# Shaping a minibinder for a PF11213 family protein

The target is a PF11213 family protein from Bacillota, and the sequence used here may be a single domain of it.

Target sequence: MKELIIDRFEEGYVVCETPEGQFDALPRKNLPPEAEEGSVLLVQDDGTIMVDIDKTLRRRAANMYRLKNMLCKRKEQ

Starting minibinder, 77 residues: GPSKDELLDRIEKIAEMQGKSREELIKLVKEELKNFESVMSEKQKKEIKEIVEKAEKGAIRIMEFFIDIVKVLLSPQ

Structure prediction before any mutation:
């Protein structure tokens, strides 16, 4: 099982980031309809692609928390 | 007069927007950066230009775009 994170949609394909930080491409037709920028994709051993919705939401929340924390700290100084 | 805190507040609000595409979010941030050019050093403007170019090419995720912009604005000049 392999994890990818969607960076952007192009014509006919989607650019994803691998865990190693490299970019890879997947055909758009292979993606589930709920996939969007920032979605965490799980590529199973048989090639089936699913969105890990729980991890997608957790990553989004963690990123927003990080941003808000950086901004909040400037006001405390 | 315009202040860096005001720019940062506006960027935070853009990052919190729902239902906007990455292209719309980048456009909104670029508009604010243009309007607040005077609050940035030449070094900060150069670094931000590089971050914006990466985001437009799809080389970084949208949340990384926001985090990197804020890091530059919070850094010493």
């Amino acid at each position: 099982m392999k994890e990818l994170i969607i960076d952007r949609f192009e014509e006919g394909y989607v650019v994803c980031e691998t865990p190693e930080g490299q970019f890879d491409a997947l055909p758009r037709k292979n993606l589930p309809p709920e996939a969007e920028e920032g979605s965490v994709l799980l590529v199973q051993d048989d090639g089936t692609i699913m969105v890990d919705i729980d991890k997608t939401l957790r990553r989004r929340a963690a990123n927003m928390y990080r941003l808000k924390n950086m901004l909040c700290k400037r006001k405390e100084q | 007069g315009p202040s860096k805190d005001e720019l940062l507040d506006r960027i935070e609000k853009i990052a919190e927007m729902q239902g906007k595409s990455r292209e719309e979010l980048i456009k909104l941030v670029k508009e604010e950066l243009k309007n607040f050019e005077s609050v940035m050093s030449e070094k900060q403007k150069k670094e931000i230009k590089e971050i914006v170019e990466k985001a437009e090419k799809g080389a970084i995720r949208i949340m990384e775009f926001f985090i990197d912009i804020v890091k530059v604005l919070l850094s010493p000049q």

The site on the target has two parts. A helical face carries the hydrophobic Met64, Leu67, Met70 and Leu71 among Arg60, Asn63, Arg66 and Lys68, with Arg74 in a loop just beyond. A mostly charged patch consists of Asp7, Arg8, Glu17 and Phe23 on strands, along with Glu37 in a loop.

Every structure and binding outcome here comes from computational prediction, and none has been measured. Each mutant is made from the running best and compared with it. At first that is the starting design, which has no reliably predicted position on the target.

## The binder's helices and connecting loops

Is D5Y with V70Y a neutral change as far as binding goes?

No, it is predicted to be detrimental. Tyrosines replace the acidic Asp5 in binder helix 1 and the compact Val70 in helix 4. Both bring much more bulk, but neither design can be placed confidently on the target, so no contact explains the decline. The pair is dropped.

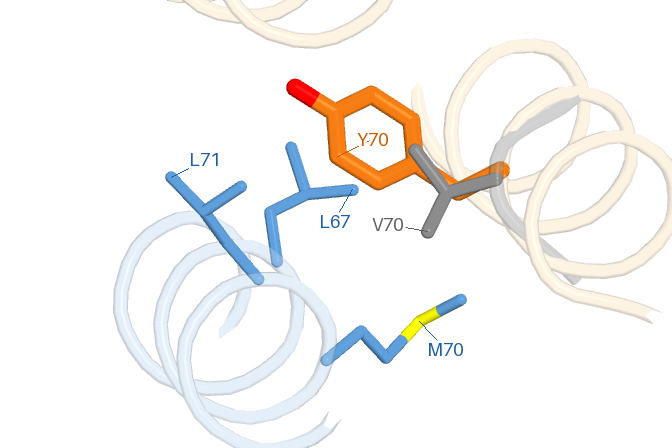
V70Y is shown with target Leu67, Met70 and Leu71, with the old side chain in gray, the new one in orange and target residues in blue. In every panel, a dashed line is a polar contact in that particular model; a bond that most other predictions lack is treated as absent in the text.

What is the expected binding outcome of R22L with V70T?

Probably diminished binding. Binder helix 2 loses the positive charge of Arg22, while Val70 gives way to a side chain of similar shape with a polar hydroxyl. The binding arrangement stays uncertain, and either substitution could be responsible. Neither is kept.

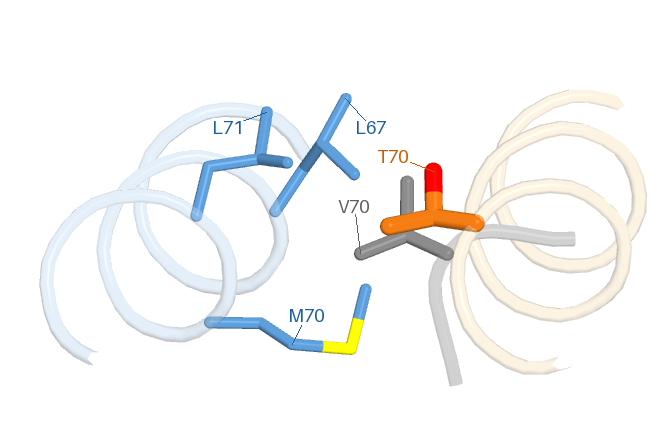
The binder's V70T substitution appears with target Leu67, Met70 and Leu71.

Would the E16D mutant bind the target more weakly than the running best, or more strongly?

Probably neither; the two are predicted to be roughly equal. The substitution shortens an acidic side chain in binder helix 1 by one carbon. The model now settles on an arrangement in which Asp16 rests against target Met64, but this brings no advantage, and Glu16 stays.

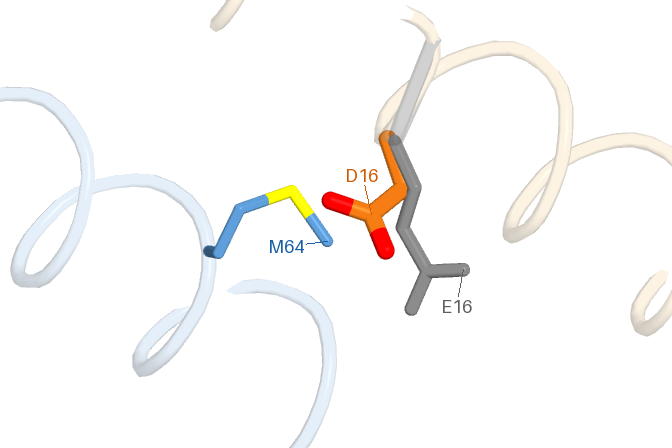
E16D is shown beside target Met64, with the old binder laid onto the new pose.

Is G58N neutral for binding?

Yes, according to the prediction. Asparagine replaces a flexible glycine in a binder loop. Where the starting design offers no dependable contacts, Asn58 lies against target Arg8 and forms a backbone hydrogen bond with it. A new hydrogen bond need not be a net gain, since polar groups give up water to make one. The substitution is not kept.

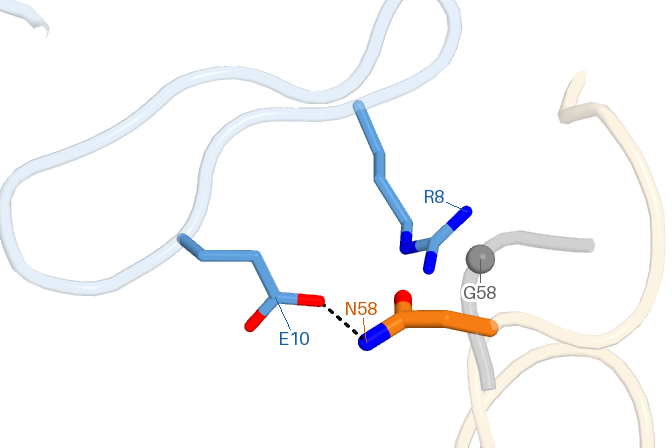
The binder's G58N substitution is drawn with target Arg8 and Glu10.

What is the expected outcome when G58N is paired with R61E?

Probably unchanged binding. The second substitution turns a positive charge in the same binder loop negative. The defined placement seen with G58N alone is absent here, so the charge reversal cannot be read in terms of contacts. The starting design remains the running best.

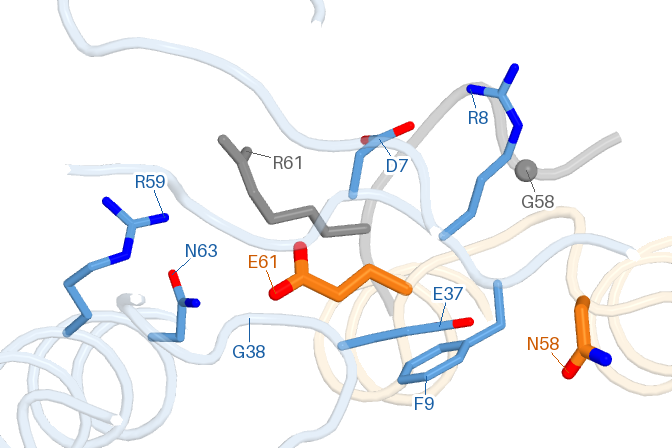
R61E and G58N appear with target residues including Asp7, Arg8, Glu37 and Arg59.

Would L8Q make binding weaker than that of the running best, or stronger?

Weaker, the prediction suggests. Leu8 in binder helix 1 becomes a polar glutamine. Losing hydrophobic surface might harm the binder's own packing or its fit to the target, but with neither design reliably docked, the cause stays open. Leu8 is retained.

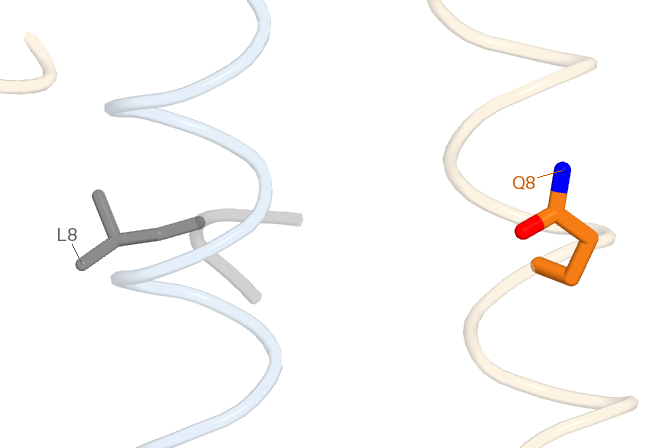
L8Q is shown with the old binder laid onto the new pose and no target residue close enough to draw.

Is E16Q a neutral change as far as binding goes?

Yes, it is computed to be neutral. Glutamine keeps the length of binder Glu16 and removes its charge, and the complex remains poorly defined. Together with E16D, this suggests that neither exact length nor charge at this position limits the starting design, which stays in place.

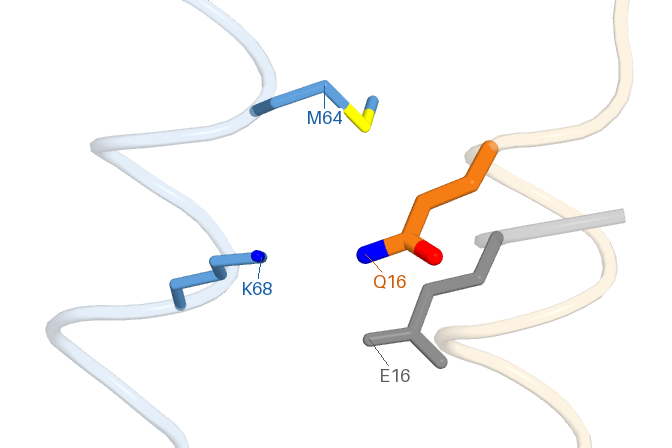
The binder's E16Q substitution is drawn with target Met64 and Lys68.

What is expected of D5E together with M63I?

Probably unchanged binding. Unlike the starting design, this mutant takes up a defined position. The longer Glu5 in binder helix 1 lies against target Arg74 and forms a salt bridge with it, while the branched Ile63 in helix 4 meets target Asn63. Plausible as these contacts look, they yield no improvement, and both substitutions are set aside.

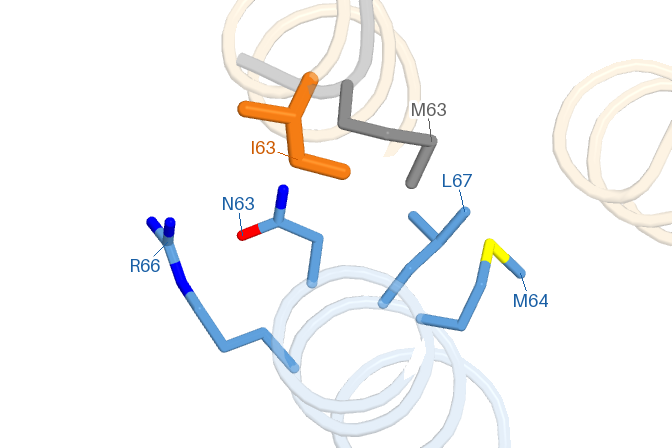
M63I appears with target Asn63, Met64, Arg66 and Leu67.

Would the A59Q mutant bind more weakly or more strongly than the running best?

Most likely neither, as modelled binding is about equal. Glutamine adds a longer, polar side chain to the binder loop but finds no lasting partner on the target, which may be why it matters so little. Ala59 stays.

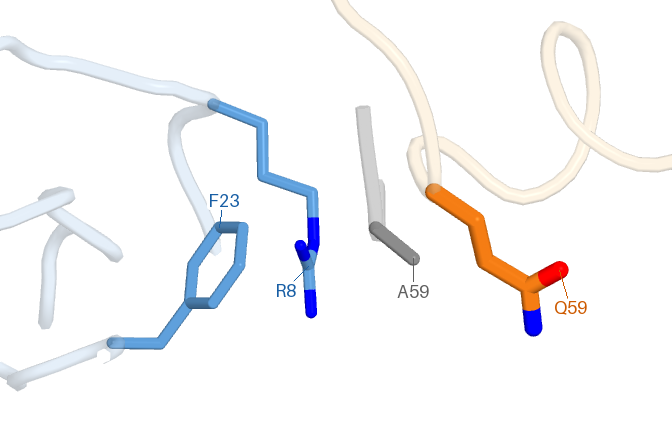
The binder's A59Q substitution is shown with target Arg8 and Phe23.

Is G58D neutral where binding is concerned?

Yes, it is predicted to be neutral. The mutant has a defined placement, which the starting design lacks, but it puts binder Asp58 near another negative charge, target Glu37. Neither aspartate nor asparagine improves on glycine here, so Gly58 remains.

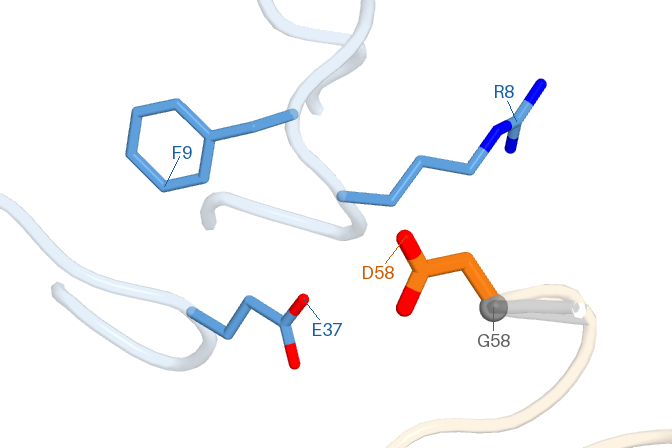
G58D is drawn with target Arg8, Phe9 and Glu37, with the old binder laid onto the new pose.

## The target's helical face and its charged surroundings

What is the expected binding outcome of S21T with I67F?

Probably improved binding. The previously uncertain complex becomes well defined, with Phe67 in binder helix 4 lying against target Asn63, Arg66 and Leu67. An aromatic ring offers a broader surface than isoleucine, suited to covering a leucine and the carbon stretch of an arginine. Thr21, in a binder loop, makes no consistent contact with the target. Phe67 is therefore the likelier contributor, although no mutant separates the two. Both substitutions enter the running best.

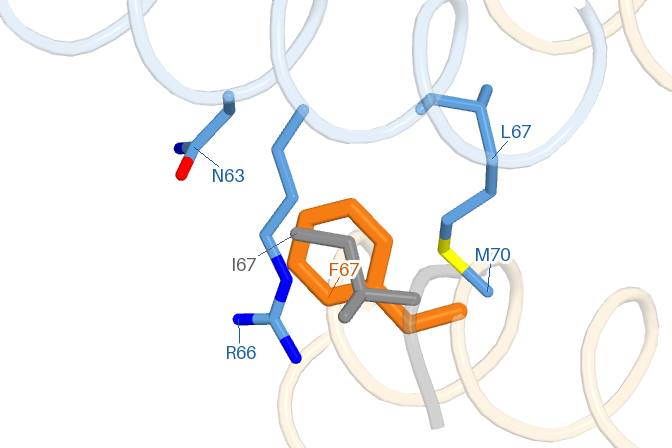
The binder's I67F substitution appears with target Asn63, Arg66, Leu67 and Met70.

Would a mutant carrying E12K and R61G bind more weakly than the running best, or more strongly?

More strongly, by prediction. In binder helix 1, Glu12 forms a salt bridge with target Lys68 and touches Leu71; Lys12 gives up the bridge and lies against both residues. In the binder loop, Arg61 bridges to target Asp7 and Glu17 but also sits near the positive Arg59. Gly61 only grazes target Asp7, Glu17 and Phe23.

Contacts shift elsewhere too. Binder Glu16 trades its salt bridge with target Lys68 for a backbone hydrogen bond to Arg60, and binder Arg22 comes against target Arg8 despite their like charges. Binder Gln18 loses its hydrogen bond to target Arg60, and binder Val70 loses contact with target Leu71. Perhaps the binder seats itself better overall, outweighing the lost salt bridges, but neither substitution can take the credit alone. Both are carried forward.

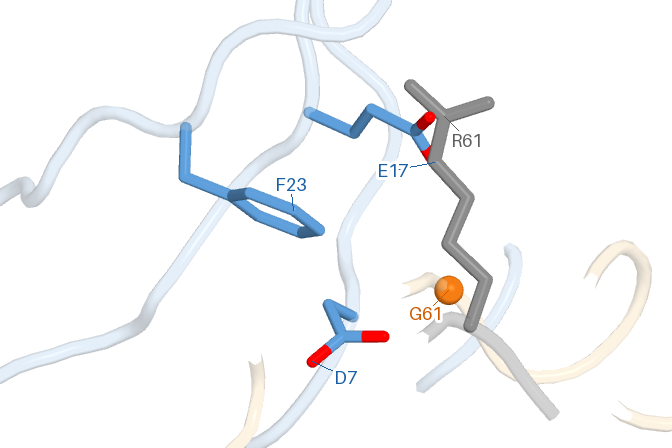
The binder's R61G substitution is shown with target Asp7, Glu17 and Phe23.

Is K12E with V70M a neutral change for binding?

No, it is predicted to be severely detrimental. Returning binder position 12 to glutamate keeps its contact with target Leu71 and restores the salt bridge with Lys68. Binder Glu16 also regains its bridge to Lys68, and binder Ala15 meets target Met64. In helix 4, Val70 lies against target Leu67 and Met70, whereas the longer methionine reaches Leu71 instead.

The decline may reflect the loss of valine's compact fit, the reversal at position 12, or both. Extra salt bridges evidently do not ensure a better prediction. The running best keeps Lys12 and Val70.

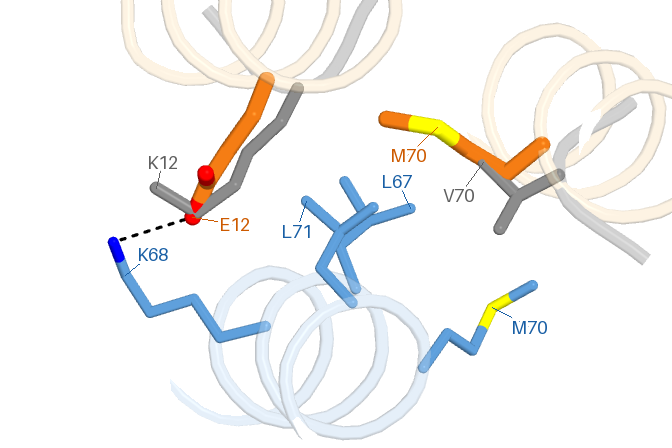
V70M and K12E are drawn with target Leu67, Lys68, Met70 and Leu71.

What outcome is expected for I62V with F67R?

Probably greatly diminished binding. In helix 4 of the running best, Ile62 only brushes target Asp7, while Phe67 covers target Asn63, Arg66 and Leu67. The mutant can no longer be placed with confidence. Arginine removes the aromatic surface and would bring a positive charge toward target Arg66, which makes it the likelier cause, though the smaller valine may contribute. Both are discarded.

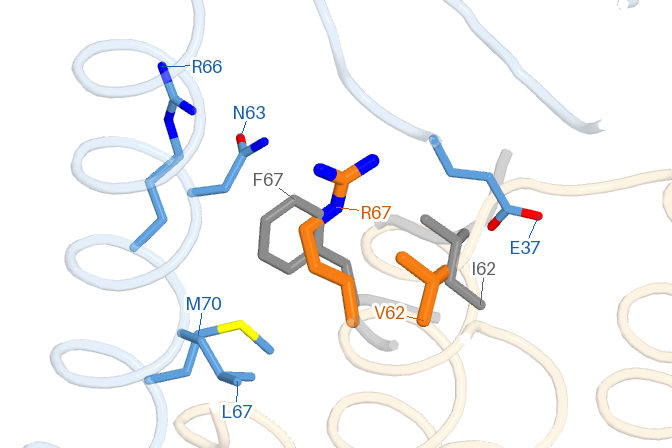
F67R and I62V appear with target Glu37, Asn63, Arg66, Leu67 and Met70.

## The edges of the interface and beyond

Would the L25K mutant bind more weakly than the running best, or more strongly?

Much more strongly, the prediction says. The contacts do not explain this, since neither leucine nor lysine at this position in binder helix 2 steadily touches the target. Lysine may suit a solvent-facing position or alter how the binder's helices settle, but that is conjecture. Because the substitution is made alone, the gain belongs to it, and Lys25 joins the running best.

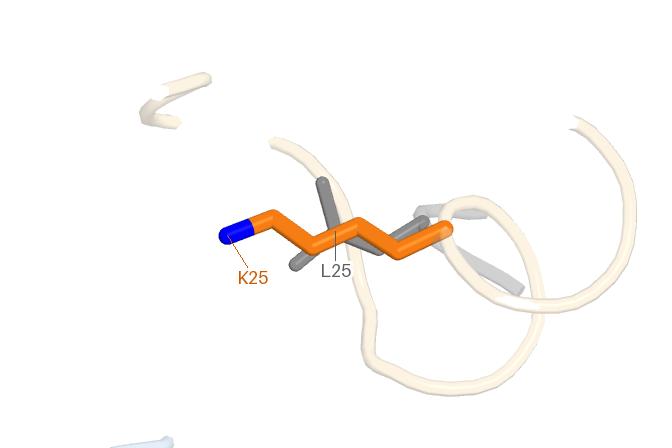
The binder's L25K substitution is shown with no target residue near enough to draw.

Is K4L with I62L neutral as far as binding goes?

No, it is computed to be detrimental. Lys4 in binder helix 1 sits near the like-charged target Arg74, and leucine replaces that apparent repulsion with a packing contact. Binder Leu62 skims target Asp7 just as isoleucine does, while binder Lys12 loses its contact with target Lys68. A small shift in helix 1 or altered packing around position 62 might account for the result. Neither substitution is kept.

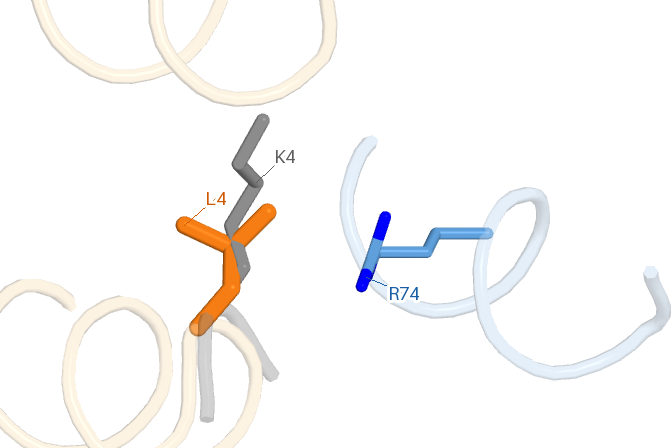
The binder's K4L substitution is drawn with target Arg74.

## The interface as a whole

The best design overall is the L25K mutant, which also carries E12K, S21T, R61G and I67F. It has a confidently modelled interface and is predicted to bind far better than the starting design.

Final sequence: GPSKDELLDRIKKIAEMQGKTREEKIKLVKEELKNFESVMSEKQKKEIKEIVEKAEKGAIGIMEFFFDIVKVLLSPQ

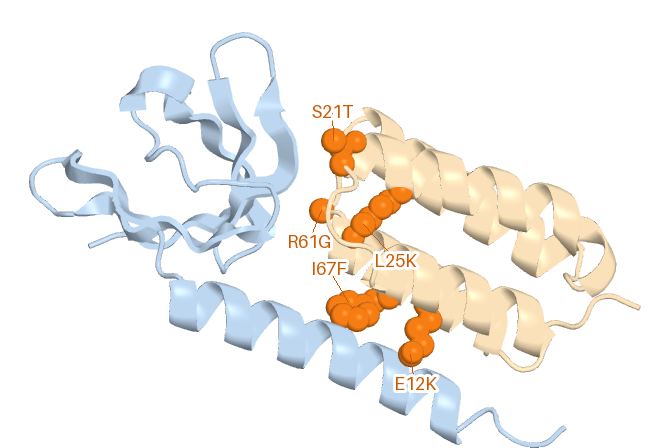
The whole final complex shows the target in pale blue and the binder in pale orange, with side chains that differ from the start as orange spheres.

The predictions favor a binder that covers the target's helical face with hydrophobic side chains. From binder helix 4, Met63 meets target Asn63 and Met64, the aromatic Phe67 spans Asn63, Arg66 and Leu67, and Val70 and Leu74 share target Met70. From helix 1, Leu8 and the long side chain of Lys12 meet target Leu71, with Lys12 also lying along Lys68.

Polar residues complete the modelled interface. Binder Glu16 and Gln18 engage target Arg60, and binder Arg22 forms a salt bridge with target Asp7 and a backbone hydrogen bond with Glu37. The predictions also prefer lysine to leucine at binder position 25, away from direct contact, and favor Gly61 in combination with Lys12.

They disfavor glutamine at binder position 8 and, with the caution due to paired substitutions, arginine at 67, leucine at 22, and tyrosine, threonine or methionine in place of Val70. They also give little reason to add salt bridges or remove like-charge neighbors for their own sake: the best design tolerates several such neighbors, including binder Lys4 near target Arg74 and binder Glu64 near target Glu17.